The target was a bacterial CYTH domain-containing protein.

Target sequence: MGLEIERKFLVNHTLWQPSDNGILYRQGYIYTHNGNTVRVRIAGNKGYLTLKGKTKGSVRSEFEYEIPLDDAGEMLDTLCDRPLIEKIRFKQKIGELTWEIDNFLGENQGLTLAEVELKNENQKVILPSWVTEEVTHDRRYYNSNLAKNPYSKW

Starting nanobody, numbered sequentially along the chain: QVQLQESGGGLVQPGGSLTLSCAASGYTRNIYKYGWFRQAPGKENEGVAAIFTGPGKTTYADSVKGRFTISRDNAKDTVYLRMNSLKPEDTAIYYCASWKVDYAAGTNKKYWGQGTQVTVSS

This is the structural model for those sequences.
Amino acid sequence: MGLEIERKFLVNHTLWQPSDNGILYRQGYIYTHNGNTVRVRIAGNKGYLTLKGKTKGSVRSEFEYEIPLDDAGEMLDTLCDRPLIEKIRFKQKIGELTWEIDNFLGENQGLTLAEVELKNENQKVILPSWVTEEVTHDRRYYNSNLAKNPYSKW
Amino acid sequence: QVQLQESGGGLVQPGGSLTLSCAASGYTRNIYKYGWFRQAPGKENEGVAAIFTGPGKTTYADSVKGRFTISRDNAKDTVYLRMNSLKPEDTAIYYCASWKVDYAAGTNKKYWGQGTQVTVSS
């Protein structure tokens, strides 16, 4: 079993531009306690309910269910903690790697993060010209922290 | 649908200044970003500056940093590009672009203006 290894970067907004094929993500948490979460998400036109267990080492339980879109919308509006995380996610393949570029909206507007998943710690990454500062270990950019302390309040 | 109309282009001498305007009209709700792009003859389209509608954060291409300023006025539907210390290599057609969230489709939409010519020549 290999570790999932991700690197996270800021993006130059004049060099990287959103395409028309990005998917809108809206997500919120009904419950977060002792590493367990109940998350509602709308990705595009599909709704999801996700329960995640506490991380033990590199492993955590995850149960994800597609739910009716209208139910997901109501849950986001009435049952989730505020603020919600809203972002448009773009995928771009560069060489062997798929970059996920999240363009945040709402209270996190102005933030764009690029992530790439690596097979191992030593894998070389040719950085695209639109990548700027690496923020892999800056906890302010974690989704859970952005939900509690949005970018607009930094 | 969003319509973008640029204005303010023209002929200017090297070292001069010019301010471009971009007026957005139509269904402008949920626009989250505006950008200025330029295309010189025989060159690829390049990004020049961008501004987010919420926090007002701005970004610039290295070639224009310190010379160009992007801003929005109180109307929030008009974006400006103030260009100082203009050089012949700034000669191009300048385009305004906007990005809007389409919540119904779960995507974003991108809109372009028709462009305005800037010519820097003695």
């Amino acid at each position: 079993m290999g570790l999932e290894i991700e690197r996270k970067f800021l993006v130059n907004h004049t060099l990287w531009q959103p395409s028309d094929n990005g998917i809108l993500y809206r997500q919120g948490y009904i419950y977060t306690h002792n590493g367990n979460t109940v998350r509602v998400r709308i990705a595009g036109n599909k709704g999801y309910l996700t329960l995640k267990g506490k991380t033990k080492g590199s492993v955590r339980s995850e149960f994800e269910y597609e739910i009716p879109l209208d139910d997901a919308g109501e849950m986001l509006d009435t049952l989730c903690d505020r603020p919600l995380i809203e972002k448009i996610r773009f995928k771009q393949k560069i060489g062997e790697l798929t970059w996920e570029i999240d363009n945040f909206l709402g209270e996190n507007q102005g933030l764009t993060l690029a992530e790439v998943e690596l097979k191992n710690e030593n894998q070389k990454v040719i950085l695209p010209s639109w990548v700027t500062e690496e923020v892999t270990h800056d906890r302010r950019y974690y989704n859970s922290n952005l939900a509690k302390n949005p970018y607009s309040k930094w | 649908q969003v319509q973008l109309q640029e204005s303010g282009g023209g002929l200017v001498q090297p070292g001069g200044s010019l301010t471009l305007s971009c007026a957005a009209s139509g269904y402008t709700r949920n626009i989250y970003k505006y950008g200025w792009f330029r295309q010189a003859p025989g060159k690829e389209n390049e990004g020049v500056a961008a501004i987010f509608t919420g926090p007002g954060k701005t970004t610039y291409a290295d070639s224009v940093k310190g010379r160009f300023t992007i801003s929005r006025d109180n109307a929030k539907d008009t974006v400006y590009l103030r260009m100082n210390s203009l050089k012949p290599e700034d000669t191009a057609i300048y385009y305004c672009a906007s990005w809007k969230v389409d919540y119904a489709a779960g995507t974003n939409k991108k809109y372009w203006g028709q462009g305005t010519q800037v010519t820097v020549s003695s």

All structures and effects on binding described here came from computation, and none was measured experimentally.

## Positions 106 and 110

The first variant was p.Gly106Ala+p.Lys110Arg, both in CDR3. Gly106 shared a backbone hydrogen bond with target Leu24, while Lys110 lay against target Asp20 and bonded to it through its own backbone. Predicted binding was stronger, and this variant became the parent. Both bonds survived. Ala106 added packing against target Gly44, and Arg110 reached target Ser19 and the Pro18 backbone. Either edit could have supplied the gain.

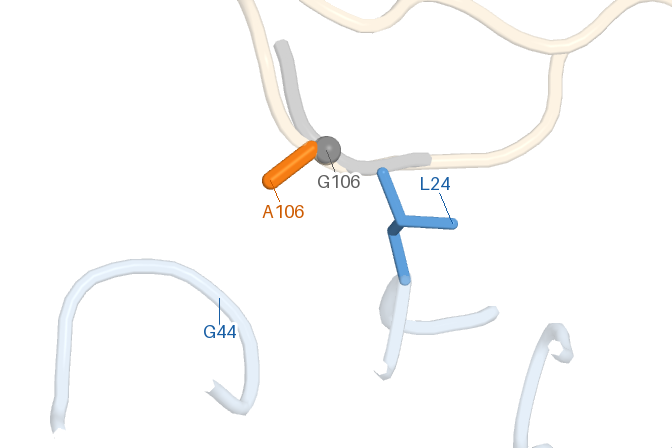
The p.Gly106Ala edit beside target Leu24 and Gly44, with the old residue gray, the new one orange and the target blue. Dashes in these pictures mark polar contacts in a single prediction; the text counts only contacts that most of the models share.

## Position 54

In CDR2, p.Gly54Ala replaced a glycine whose backbone hydrogen-bonded to target Gln109. The ranking scarcely moved, so the parent stayed. Alanine kept that bond, which needs no side chain, although neighboring Pro55 lost its contact with Gln109.

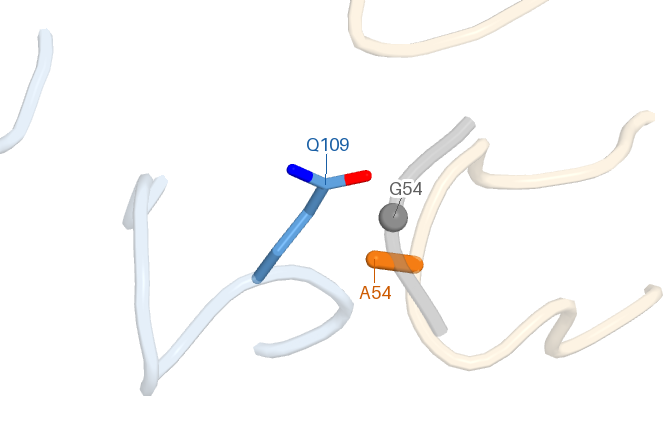
The p.Gly54Ala edit beside target Gln109.

## Position 110

The edit p.Arg110Glu reversed the charge of the residue touching target Pro18, Ser19 and Asp20. Predicted binding was essentially unchanged, and arginine was retained. Glutamate kept only the backbone bond to Asp20 and brought like charges together. This tolerance suggested that the side chain contributed little.

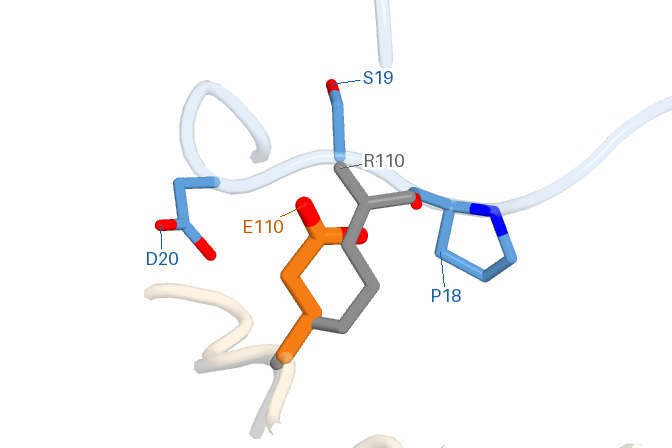
The p.Arg110Glu edit near target Pro18, Ser19 and Asp20.

## Position 103

In CDR3, p.Tyr103Leu removed a ring that rested on target Leu24 and hydrogen-bonded to target Glu86. The variant ranked far lower. Leucine only grazed Leu24 and had no polar group for Glu86, so it apparently filled neither of tyrosine's roles.

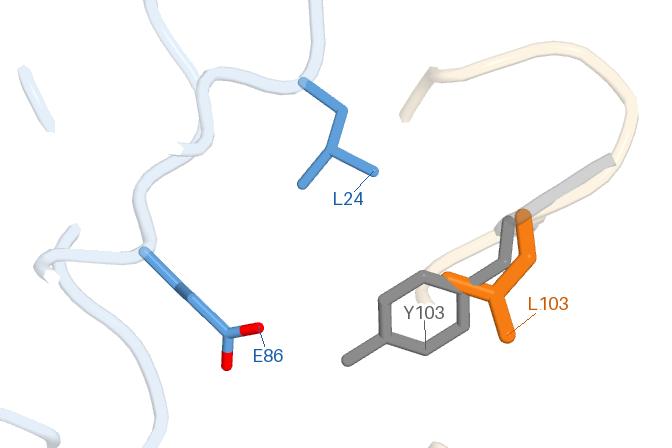
The p.Tyr103Leu edit near target Leu24 and Glu86.

## Position 32

The CDR1 edit p.Tyr32Ile replaced a tyrosine that hydrogen-bonded to target Asn103 and packed against target Leu105. It was predicted to destabilize the complex. Isoleucine still met Leu105 and gained a backbone bond to target Gln109, but lost Asn103, probably for lack of reach. Binder Lys33 also lost its bond to target Gln17.

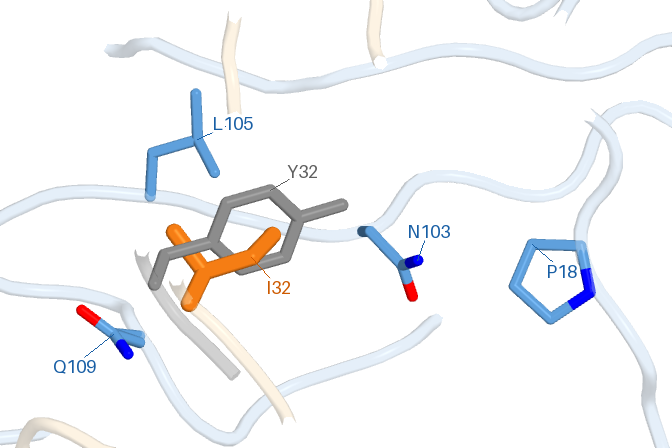
The p.Tyr32Ile edit among target Pro18, Asn103, Leu105 and Gln109.

## Position 103 again

With p.Tyr103Phe, the residue contacting target Leu24 and Glu86 lost only its hydroxyl. By the model, this variant was less likely to bind. The ring still packed on Leu24, but the Glu86 bond disappeared. Since the drop was smaller than with leucine, both ring and hydroxyl appeared to matter.

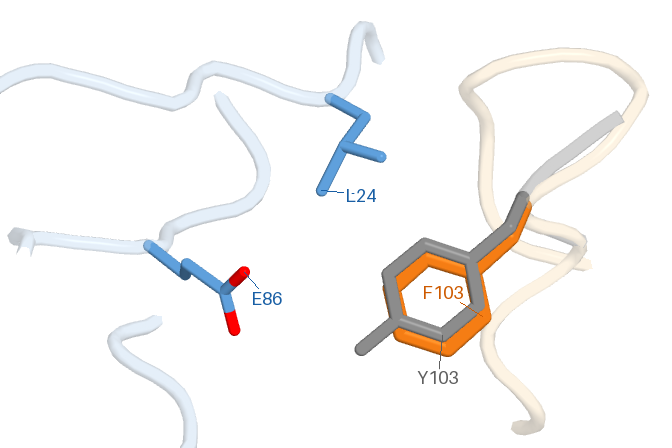
The p.Tyr103Phe edit near target Leu24 and Glu86.

## Position 52

The edit p.Phe52Trp enlarged a CDR2 ring that lay against target His13, Gln109 and Gly110. Predicted binding was much stronger, making this the new parent. Tryptophan touched the same residues, so no new partner explained the gain. Its broader ring may have covered that patch more completely.

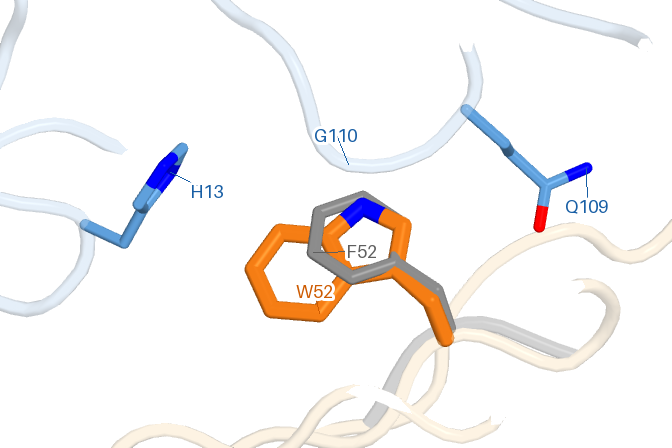
The p.Phe52Trp edit against target His13, Gln109 and Gly110.

## Position 54 again

Now beside Trp52, p.Gly54Ala again altered the residue whose backbone bonded to target Gln109. The variant ranked about level with the parent and was set aside. The bond persisted, and the methyl group found no new partner.

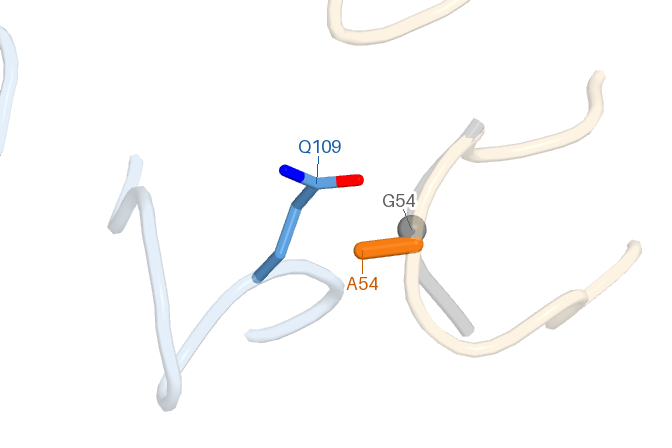
The p.Gly54Ala edit beside target Gln109.

## Position 55

Next, p.Pro55Asn replaced the CDR2 proline that leaned on target Gln109. No appreciable change in affinity was predicted, and proline stayed. Asparagine traded that packing for a hydrogen bond to the Gln109 backbone, apparently an even exchange.

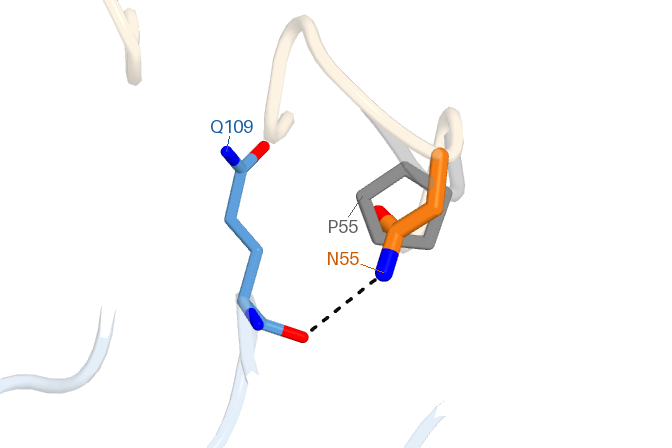
The p.Pro55Asn edit beside target Gln109.

## Positions 57 and 106

This variant combined p.Lys57Asn+p.Ala106Ile. In CDR2, Lys57 packed on target Gly110 and bonded to its backbone, while Ala106 bonded to target Leu24 and touched target Gly44. Together, the edits were expected to reduce affinity sharply. The shorter Asn57 hardly reached the target. Ile106 kept its backbone bond and pressed against target Leu24, Gly44 and Asn45. Lost reach, crowding or both could have been responsible.

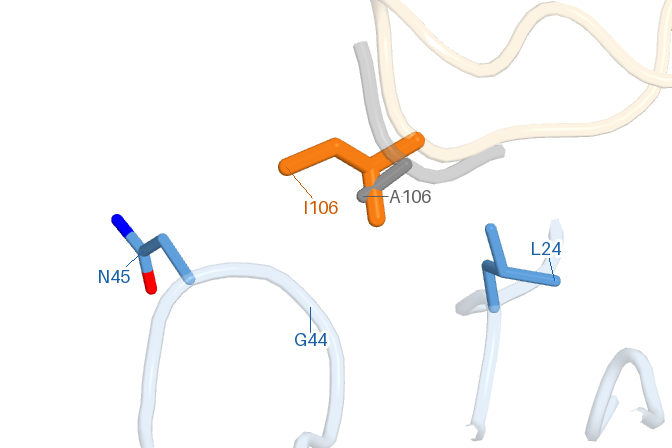
The p.Ala106Ile edit among target Leu24, Gly44 and Asn45.

## Position 33

In CDR1, p.Lys33Ile removed a lysine that hydrogen-bonded to target Gln17. The variant ranked higher and became the parent. Isoleucine packed on target His13 instead, and the backbones of binder Ala50 and Thr59 gained bonds to target Thr14. Binder Tyr32 switched from bonding with target Asn103 to packing on it. A compact, uncharged side chain may have let the surfaces settle together differently.

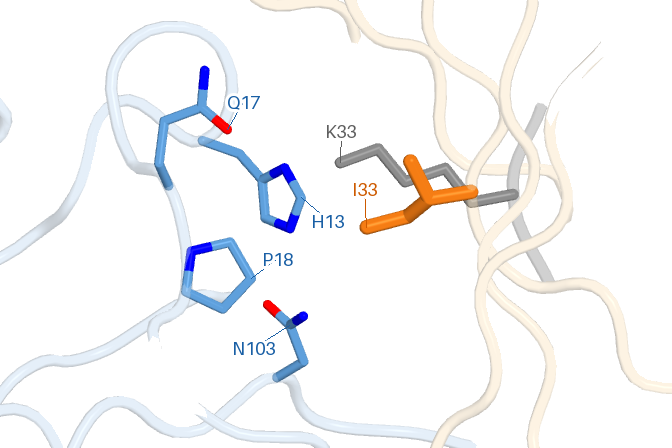
The p.Lys33Ile edit among target His13, Gln17, Pro18 and Asn103.

## Position 32 again

The edit p.Tyr32Lys put a flexible, charged chain in place of the ring lying on target Asn103 and Leu105. Predicted binding was weaker. Like isoleucine earlier, lysine kept Leu105 but lost Asn103, suggesting that tyrosine was better shaped to span both. Binder Trp99 also lost contact with target His13 and Trp16.

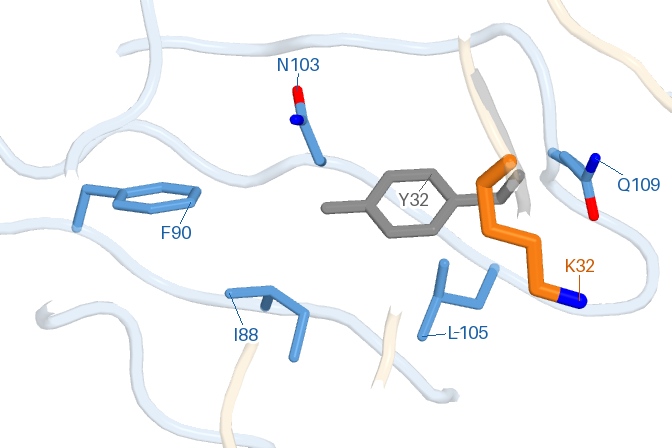
The p.Tyr32Lys edit among target Ile88, Phe90, Asn103, Leu105 and Gln109.

## Position 33 again

With p.Ile33Val, the side chain touching target His13 lost one carbon. The model made little distinction between the two, and isoleucine remained. Valine only brushed His13, so close packing there probably did not account for isoleucine's advantage over lysine.

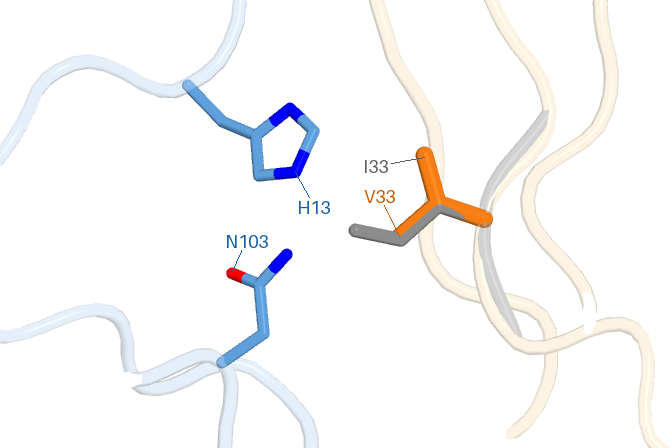
The p.Ile33Val edit near target His13 and Asn103.

## Position 33, aromatic

The edit p.Ile33Tyr placed a ring where isoleucine met target His13. It was predicted to destabilize the complex severely. Tyrosine packed on target Pro18 instead, and binder Ala50 and Thr59 lost bonds to target Thr14. Its bulk likely prevented the fit that isoleucine and valine allowed.

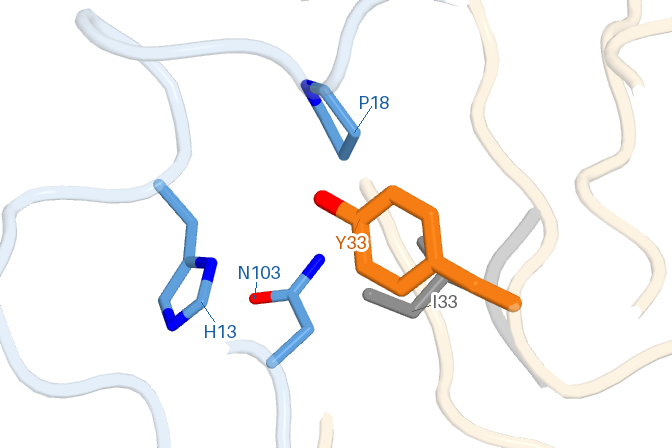
The p.Ile33Tyr edit near target His13, Pro18 and Asn103.

## Position 106

In p.Ala106Asn, a polar side chain replaced the alanine contacting target Leu24 and Gly44. Expected affinity stayed about the same, and alanine was kept. Asparagine preserved both contacts and added a bond to the Gly44 backbone, perhaps only repaying the cost of shedding water from its amide.

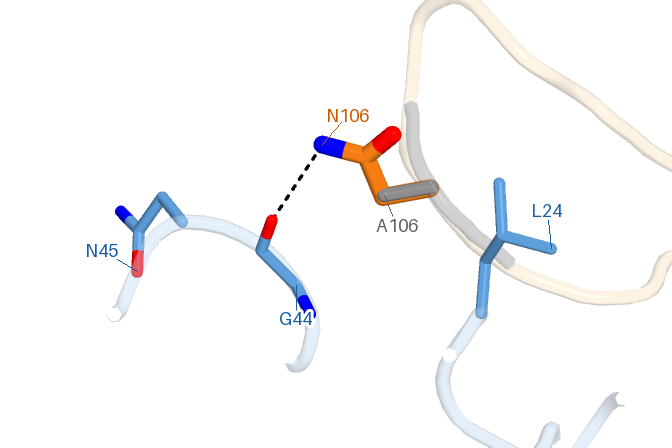
The p.Ala106Asn edit among target Leu24, Gly44 and Asn45.

## Position 101

The CDR3 edit p.Val101Ala trimmed a side chain that packed against target Leu105. This variant ranked lower. Alanine made only glancing contact with target Ile88 and Leu105, and binder Trp99 lost its packing on target Trp16 and Phe90. Valine probably filled a hydrophobic space that alanine left open.

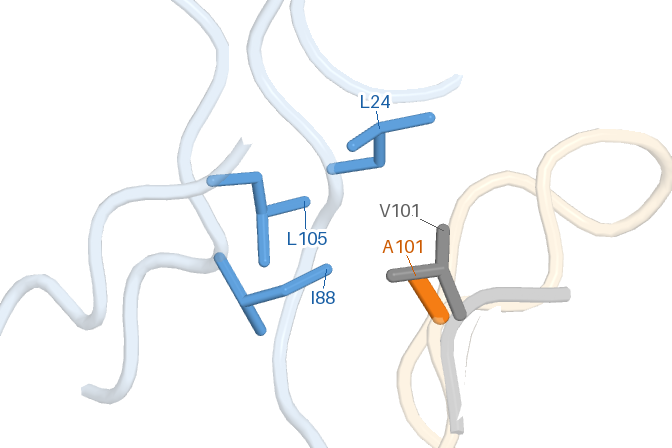
The p.Val101Ala edit near target Leu24, Ile88 and Leu105.

## What the predictions favored

The best design carried p.Lys33Ile+p.Phe52Trp+p.Gly106Ala+p.Lys110Arg. It ranked far above the starting nanobody, and its interface was predicted with confidence.

Final sequence: QVQLQESGGGLVQPGGSLTLSCAASGYTRNIYIYGWFRQAPGKENEGVAAIWTGPGKTTYADSVKGRFTISRDNAKDTVYLRMNSLKPEDTAIYYCASWKVDYAAATNKRYWGQGTQVTVSS

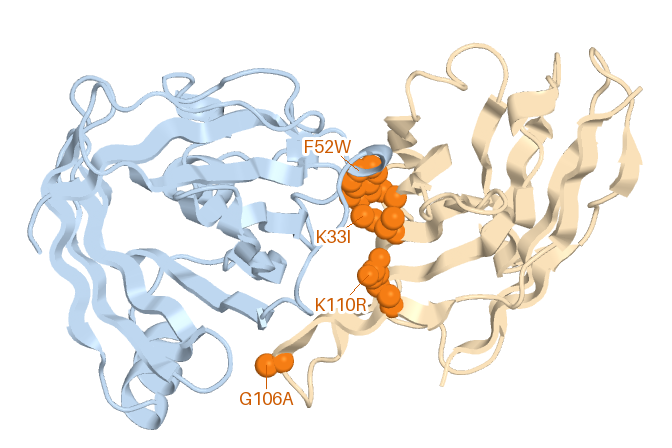
The final complex, with the target pale blue, the binder pale orange and side chains that differ from the start as orange spheres.

The predictions favored aromatic side chains at key binder positions: Trp52 over target His13, Gln109 and Gly110; Tyr32 across target Asn103 and Leu105; and Tyr103, with its ring on target Leu24 and its hydroxyl on target Glu86. They also favored a compact aliphatic residue at 33, either isoleucine or valine, and valine over alanine at 101. Binder Trp99 packed on target His13, Trp16, Pro18 and Phe90, but was never varied.

Binder positions 54, 55 and 110 tolerated the alternatives tried, and 106 accepted asparagine. The changes to avoid, by these predictions, were a bulky ring at 33, loss of tyrosine at 32 or 103, trimming Val101, and pairing Asn57 with Ile106.